# Fitting an antibody to a HARE-type helix-turn-helix protein

The target is an HTH HARE-type domain-containing protein from Candidatus Edwardsbacteria, possibly just one domain of it. Its site spans helical surface, adjoining loops and the N-terminus.

Target sequence: MEIVRKAPAALNLLWKEGFFKKDKSIAEVETVLHEKGYNFGSATRKALERTKFLMQKGERGNRRFIQKHPYVEIKNEKHK

Starting antibody Fv: VH: QVQLQESGPGLVAPSQSLSITCTVSGFSLTDYNINWVRQPPGKGLEWLGMIYFNGRTGYNSALKSRLSISKDNSKSQVFLKMNSLHTDDTARYYCARFGSVKTPYWGQGTTLTVSS VL: DIVLTQSPASLSASVGETVTITCRASGNVQVSLAWYQQKQGKSPQLLVYYATLLADGVPSRFSGSGSGTQYSLKINSLQPDDFGSYYCQHSKGSPRTFGGGTKLEIK

This is the structural model for those sequences.
């Protein structure tokens, strides 16, 4: 399990694990992060709203998040 | 290679205390959470507690008053301690690196028998 | 504490059949639910995590479903290797619990 220190990195980890293959509520995201030992407070909601690999669904107060596409790993192409 | 191995006393009298050590290799305890699970003979799995990468702990509420989990990151060891043993504590005890990901690792388990 | 009630406690089925095992939670586990297979004398092996995702190496004939308080594991086209015990486990909050288990016997 990769250790993360900020909410955006934590969402990237969940994306890598496939968590967002089906839509998730904020409560479900917070639950899985708490089970991993993380608590980012309000930063989690801010990260969810700003993360480029997620799209939002539903009404204000009941928003759900789903990946736009499968996980894409960041590559360092200049070091080949 | 990721490995976990439990070691414990095997046989303990009632009312005594249990200490089981989980020795890990292939990863750092500062990077992963470790869980303890037991299984009485012929019965189901029971979660006992866990220690997070940062040292925070969580416990099965029914057993919490008797359990303590700690670790030594430099020795790659996690410790399960249980006081006031009963014959019902007879079980195989496992440590495991699991939580959410695709490939959890379990130790082989060590058997504890609580008997006079 | 959230209690997981698994059913059936045991079942017997033939190779090629489809079976479904259910897990009901006494409270919403927010899809933080896993399914394990345990063969006699072995450590448990993860089948499904986050309620619906297959662990590495698990055949696609296994599938998990559910949300909230109701979860299921479905095994299509049973194989002899599927004999064993199955457990659901939730990971919501500090106390985590396993269901009581389902013993699957192949006829």

Binder residues are marked HC (heavy chain) or LC (light chain), and unmarked residues belong to the target. Numbering is sequential along each chain. All structures and binding outcomes here are predictions, with no affinity measurements behind them. Each mutant is made from, and compared with, the baseline, meaning the best design so far.

## The CDR2 loops and their neighbours

HC D31W and LC L53Q replace an aspartate resting on Ile3 and a leucine against Gly18 and Lys21. Is the pair beneficial, detrimental or neutral? Strongly detrimental, by prediction. The mutant has no reliable modelled pose, so there are no new contacts to explain the loss or assign it to either edit.

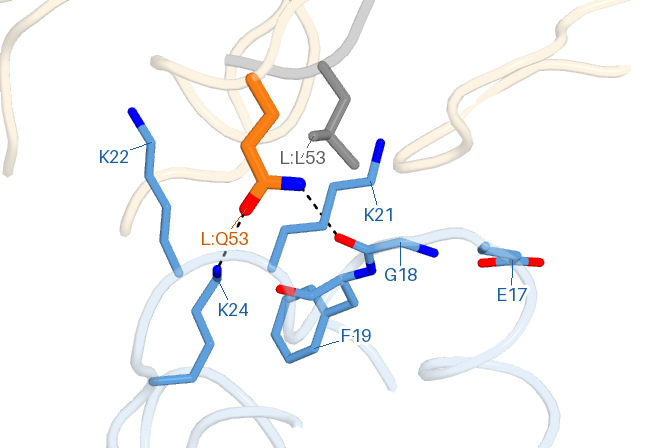
LC L53Q near Gly18 and Lys21, with the old side chain gray, the new one orange and target residues blue, as in all close-ups. Here and below, any dashes link polar atoms that lie close in one sampled model; some don't hold up in repeat predictions, and the text doesn't count them.

The next mutant combines HC Y52P, LC Y50L and LC L53F. HC Tyr52 lies against Lys36 and Gly37, LC Tyr50 hydrogen-bonds to Glu17 and touches Phe19 and Val32, and LC Leu53 meets Gly18 and Lys21. Is predicted binding better, or not? It is far worse, and the placement is uncertain. Removing contacting tyrosines or constraining a loop with proline could each contribute.

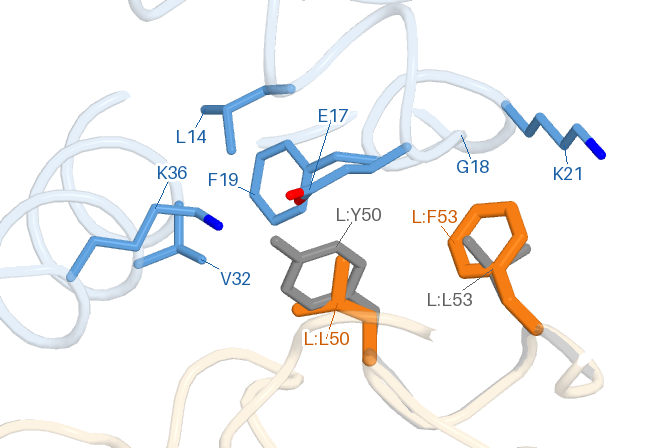
LC Y50L and LC L53F, overlaid on the earlier design's pose, near Glu17, Phe19, Lys21 and Val32.

Would HC Y52W, enlarging the ring beside Lys36 and Gly37, hurt how the binder sticks? No, it is predicted to help, and this mutant becomes the baseline. HC Trp52 stays against Gly37 and gains a hydrogen bond to the backbone of Glu35. The indole probably suits this spot because it pairs a broad packing surface with an NH donor.

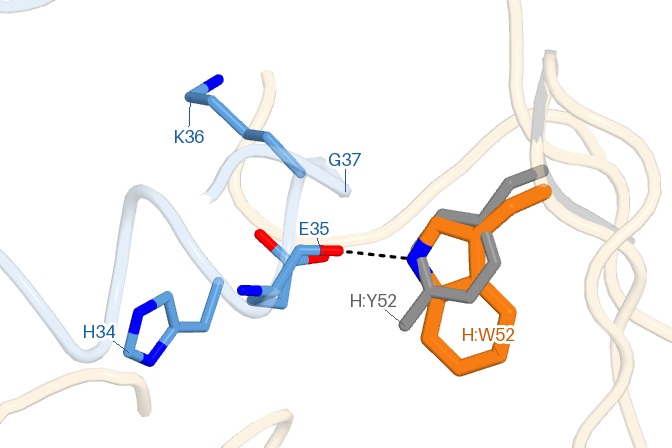
HC Y52W beside Glu35, Lys36 and Gly37.

LC Q30N shortens a glutamine lying along Ala27, Glu28 and Thr31, while LC L53Y replaces a leucine now touching only Gly18. Should we expect binding to stay intact, or change? It changes for the better in the prediction, and both edits carry forward.

LC Asn30 touches Glu28 and Thr31 and hydrogen-bonds to the latter. LC Tyr53 lies across Phe19, Lys21 and Lys22, hydrogen-bonding to Lys24 and the backbones of Phe19 and Lys22. LC Thr52 also gains a bond to Lys22, while LC Tyr49 loses its bond to the Glu17 backbone. Better polar pairing is a plausible cause, though the edits cannot be credited separately.

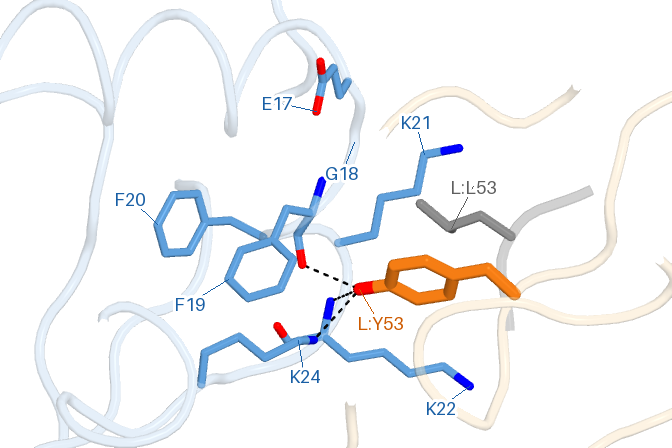
LC L53Y beside Phe19, Lys21, Lys22 and Lys24.

## Around the helix bearing Glu35

HC N33L replaces an asparagine hydrogen-bonded to the backbone of Lys36. Is this mutant a poorer binder than the baseline? Yes, it is predicted to be much poorer, with no dependable pose. Leucine is similar in size but its side chain cannot hydrogen-bond, which suggests that the amide helps anchor the complex.

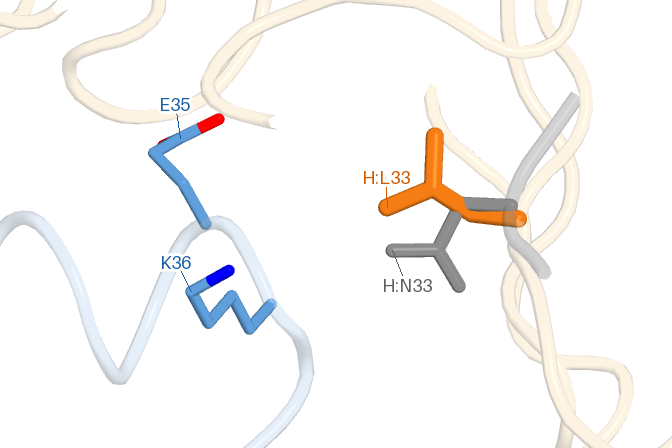
HC N33L near Glu35 and Lys36.

HC S100G removes a serine side chain that hydrogen-bonds to Glu17. Which label fits: beneficial, detrimental or neutral? About neutral, as computed, so the baseline stands. The backbone of HC Gly100 bonds to Glu35, as does LC Ser32, and these contacts may offset the one lost.

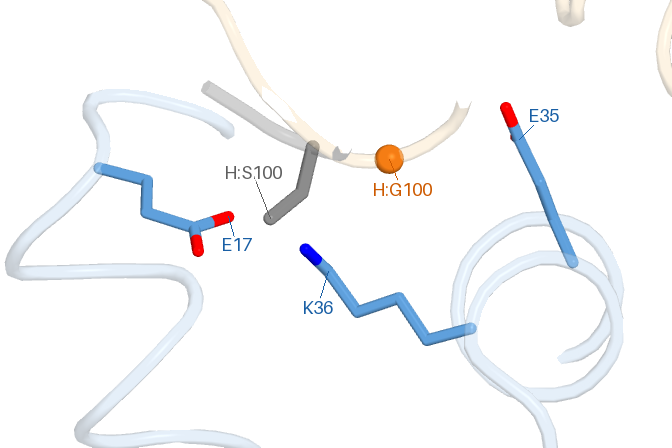
HC S100G with Glu17, Glu35 and Lys36.

Now take HC T30Y, LC N30A and LC S32K together. HC Thr30 only grazes Ile3, LC Asn30 touches Glu28 and bonds to Thr31, and LC Ser32 brushes Thr31, Val32 and Glu35. Does binding improve? No, the prediction is far worse and gives no trustworthy pose. Alanine cannot keep the side-chain bond to Thr31, and the larger residues may crowd the interface, but the cause is unresolved.

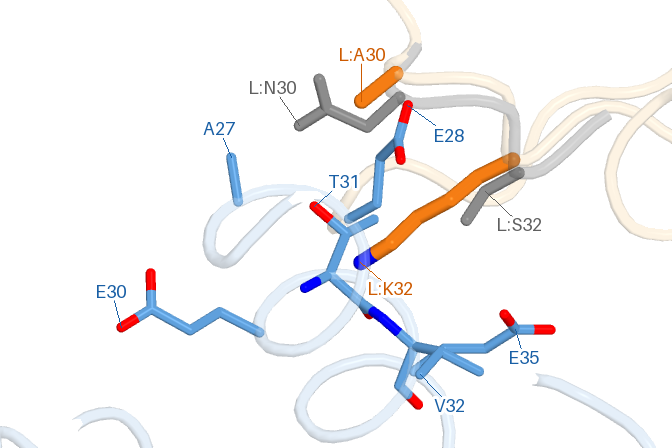
LC N30A and LC S32K, overlaid on the earlier design's pose, near Glu28, Thr31, Val32 and Glu35.

Would HC S100F, putting a ring in place of the serine bonded to Glu17, hurt binding? Yes, it is predicted to hurt, and the edit is dropped. HC Phe100 leans on Glu35 without a hydrogen bond. Since glycine is tolerated, the likely trouble is nonpolar bulk among charged groups, with no polar contact in compensation.

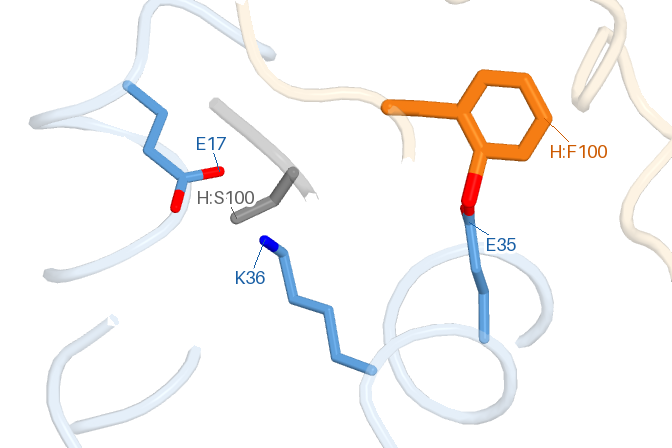
HC S100F with Glu17, Glu35 and Lys36.

## The target's N-terminus and the Thr31 patch

HC D31S changes an aspartate whose backbone now hydrogen-bonds to that of Met1. Should this leave binding intact, or change it? Predicted binding stays essentially intact, and the baseline is kept. HC Ser31 rests on Ile3 instead, so neither the negative charge nor the Met1 bond seems essential.

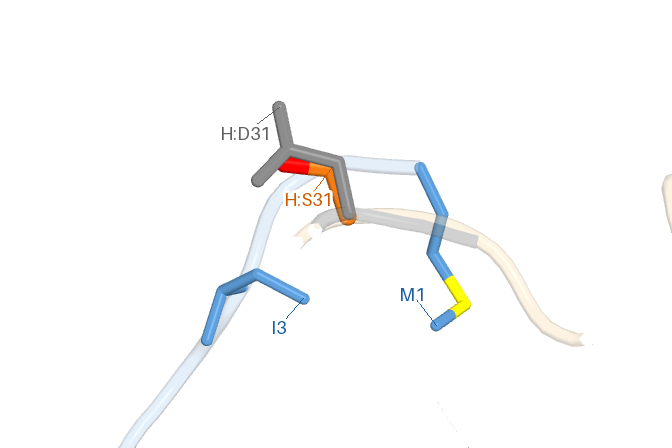
HC D31S next to Met1 and Ile3.

LC N30S shortens the residue that touches Glu28 and hydrogen-bonds to Thr31. Does that make a poorer binder? Yes, a far poorer one in the model. LC Ser30 scarcely reaches Glu28 and loses Thr31. Elsewhere, LC Thr52 stops packing against Lys22 and LC Arg96 loses its bond to the Glu35 backbone, although LC Ser32 gains a bond to Glu35. Serine is polar but apparently too short, and the wider changes suggest that LC Asn30 helps seat the light chain.

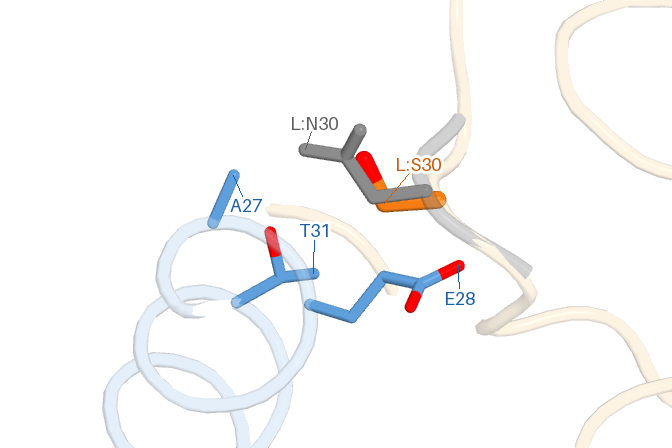
LC N30S beside Ala27, Glu28 and Thr31.

HC N54L replaces an asparagine in faint contact with Gly37, and LC K92T replaces a lysine lying on Thr31. Is the combination beneficial, detrimental or neutral? It is predicted to be severely detrimental. With no convincing pose to inspect, the contacts cannot say why or which edit is responsible.

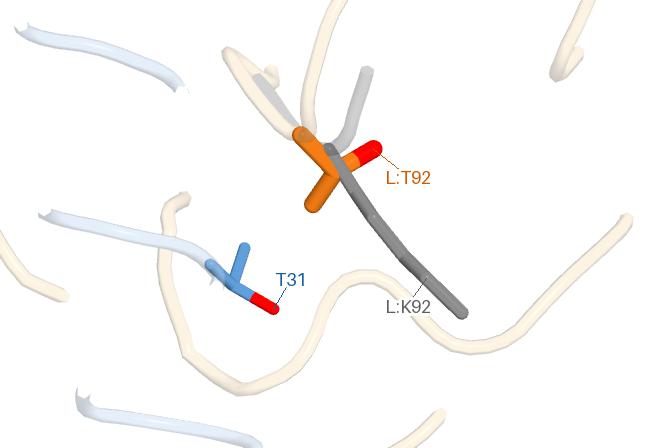
LC K92T next to Thr31.

Consider HC D31E, HC F53L and LC R96A. HC Asp31 has its backbone bond to Met1, HC Phe53 covers Ile3, Gly37 and Tyr38, and LC Arg96 both salt-bridges to Glu35 and bonds to its backbone. Is binding better, or not? It is computed to be much worse, with the binder's position in doubt. Less aromatic packing and the loss of a side chain against Glu35 are both plausible causes, but neither is isolated.

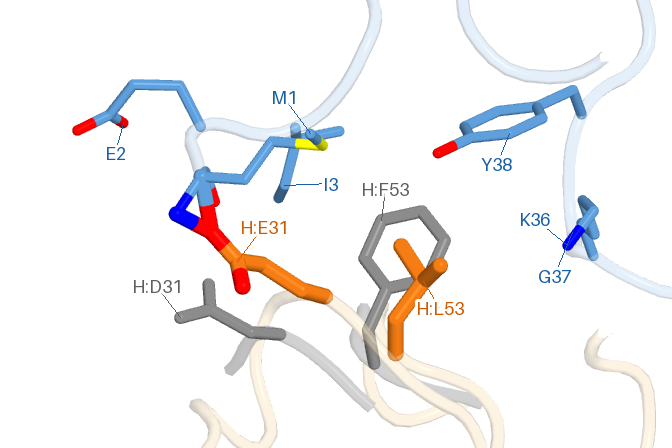
HC F53L and HC D31E near Met1, Ile3, Gly37 and Tyr38.

## The lysine-rich loop and CDR-L3

LC T52D, LC S91R and LC R96W come together. LC Thr52 touches and hydrogen-bonds to Lys22, LC Ser91 rests on Glu35, and LC Arg96 holds Glu35 by its charge and backbone. Would these edits hurt? No, they are expected to help, and all three enter the baseline.

LC Asp52 stays against Lys22, with a salt bridge and a hydrogen bond from its own backbone. LC Arg91 takes over the salt bridge to Glu35, and LC Trp96 packs against that glutamate. LC Val31 lets go of Lys24, and LC Tyr53 of Lys21. Matching charges at both sites probably helps, though the gain belongs to the set. The positive partner for Glu35 evidently need not sit at LC position 96.

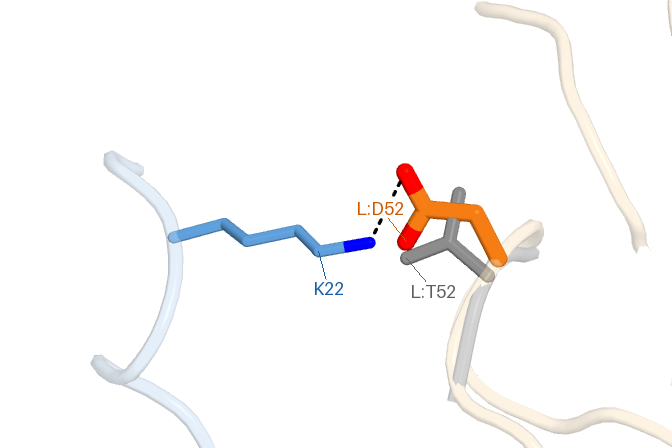
LC T52D beside Lys22.

The next edits are HC F53N, HC R56L and LC D52E. HC Phe53 now covers Met1, Ile3, Gly37 and Tyr38, HC Arg56 skims His34 and Gly37, and LC Asp52 pairs with Lys22. Should we expect binding to hold, or change? The prediction changes sharply for the worse.

Neither HC Asn53 nor HC Leu56 keeps a stable contact, and HC Asn33 and HC Trp52 lose their bonds to the target backbone. Yet LC Glu52 salt-bridges to Lys22 and Lys24, and LC Tyr49 and LC Tyr50 regain bonds to Glu17. The heavy chain's grip seems to loosen more than the light chain can make up, perhaps for want of the phenyl ring.

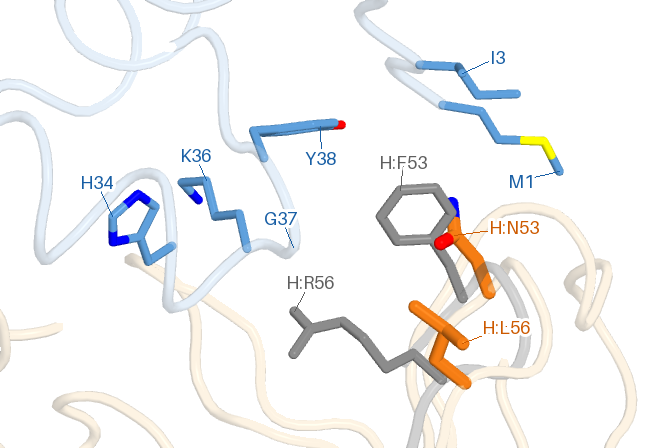
HC F53N and HC R56L near Ile3, His34, Gly37 and Tyr38.

Is the LC K92R mutant, which swaps the lysine lying on Thr31, a poorer binder than the baseline? No, it is predicted to be about equivalent, and the lysine stays. LC Arg92 makes the same contact, so either long, basic side chain appears to serve.

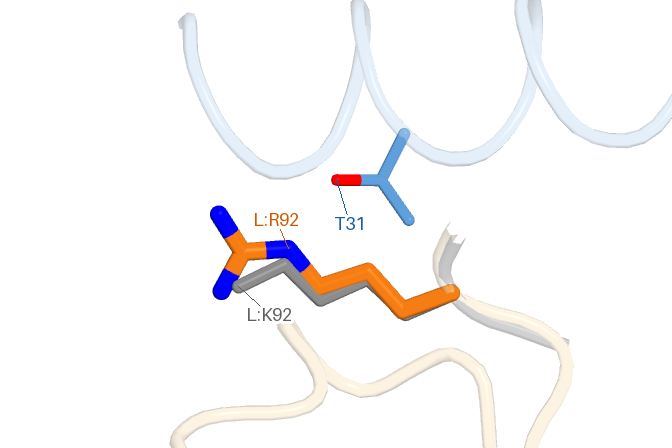
LC K92R against Thr31.

HC T30N replaces the threonine grazing Ile3, and LC Y53F strips the hydroxyl from the tyrosine bonded to Lys24 and the backbones of Phe19 and Lys22. Is this beneficial, detrimental or neutral? Detrimental, according to the model, so neither edit is kept. HC Asn30 still only grazes Ile3, while LC Phe53 shifts to Gly18 and Lys21 without those hydrogen bonds. LC Val31 regains Lys24 and LC Tyr50 bonds to Glu17, apparently to little avail. The missing hydroxyl is the likelier cause, though it is not tested alone.

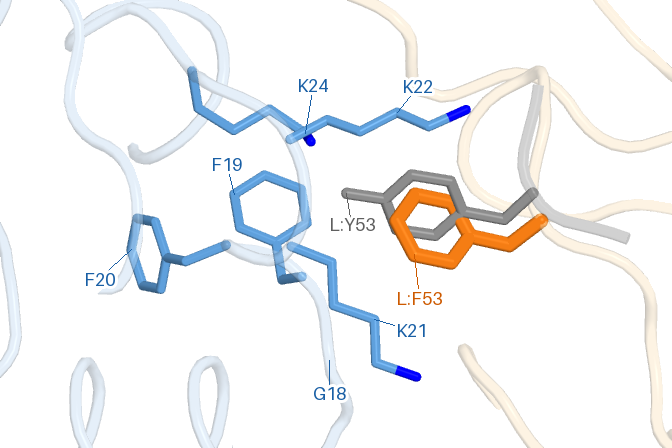
LC Y53F among Gly18, Phe19, Lys21, Lys22 and Lys24.

## What this target wants

The best design overall carries HC Y52W with LC Q30N, T52D, L53Y, S91R and R96W. It is predicted to bind far better than the start, through a confidently modelled interface.

Its sequence: VH: QVQLQESGPGLVAPSQSLSITCTVSGFSLTDYNINWVRQPPGKGLEWLGMIWFNGRTGYNSALKSRLSISKDNSKSQVFLKMNSLHTDDTARYYCARFGSVKTPYWGQGTTLTVSS VL: DIVLTQSPASLSASVGETVTITCRASGNVNVSLAWYQQKQGKSPQLLVYYADYLADGVPSRFSGSGSGTQYSLKINSLQPDDFGSYYCQHRKGSPWTFGGGTKLEIK

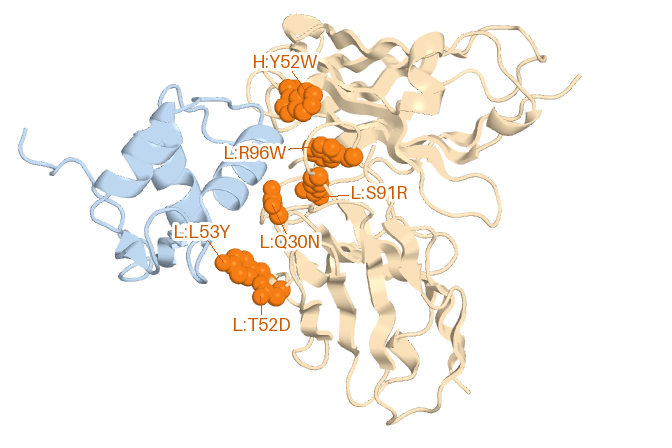
The final complex, with the target pale blue, the binder pale orange and side chains that differ from the start as orange spheres.

On the heavy chain, the predictions favor hydrogen bonds to the target's backbone, from HC Asn33 to Lys36 and from HC Trp52 to Glu35. An aromatic ring at HC position 53 appears to suit the patch formed by Met1, Ile3, Gly37 and Tyr38. Small side chains suffice at HC positions 31 and 100.

On the light chain, they favor asparagine at position 30 to reach Thr31, with lysine or arginine at 92 alongside. LC Tyr50 covers Phe19 and Val32, LC Asp52 matches the charge of Lys22, and LC Tyr53 offers the lysine-rich loop both a ring and a hydroxyl. Glu35 is met by LC Arg91, with LC Trp96 packed beside it. Support for the residues at LC positions 50, 52, 53, 91 and 96, and for HC Phe53, comes only from combined edits and modelled contacts.

The predictions argue most directly against leucine at HC position 33, a bulky nonpolar ring at HC position 100 and shortening LC Asn30 to serine. They also caution against giving up the heavy chain's backbone bonds for extra salt bridges elsewhere.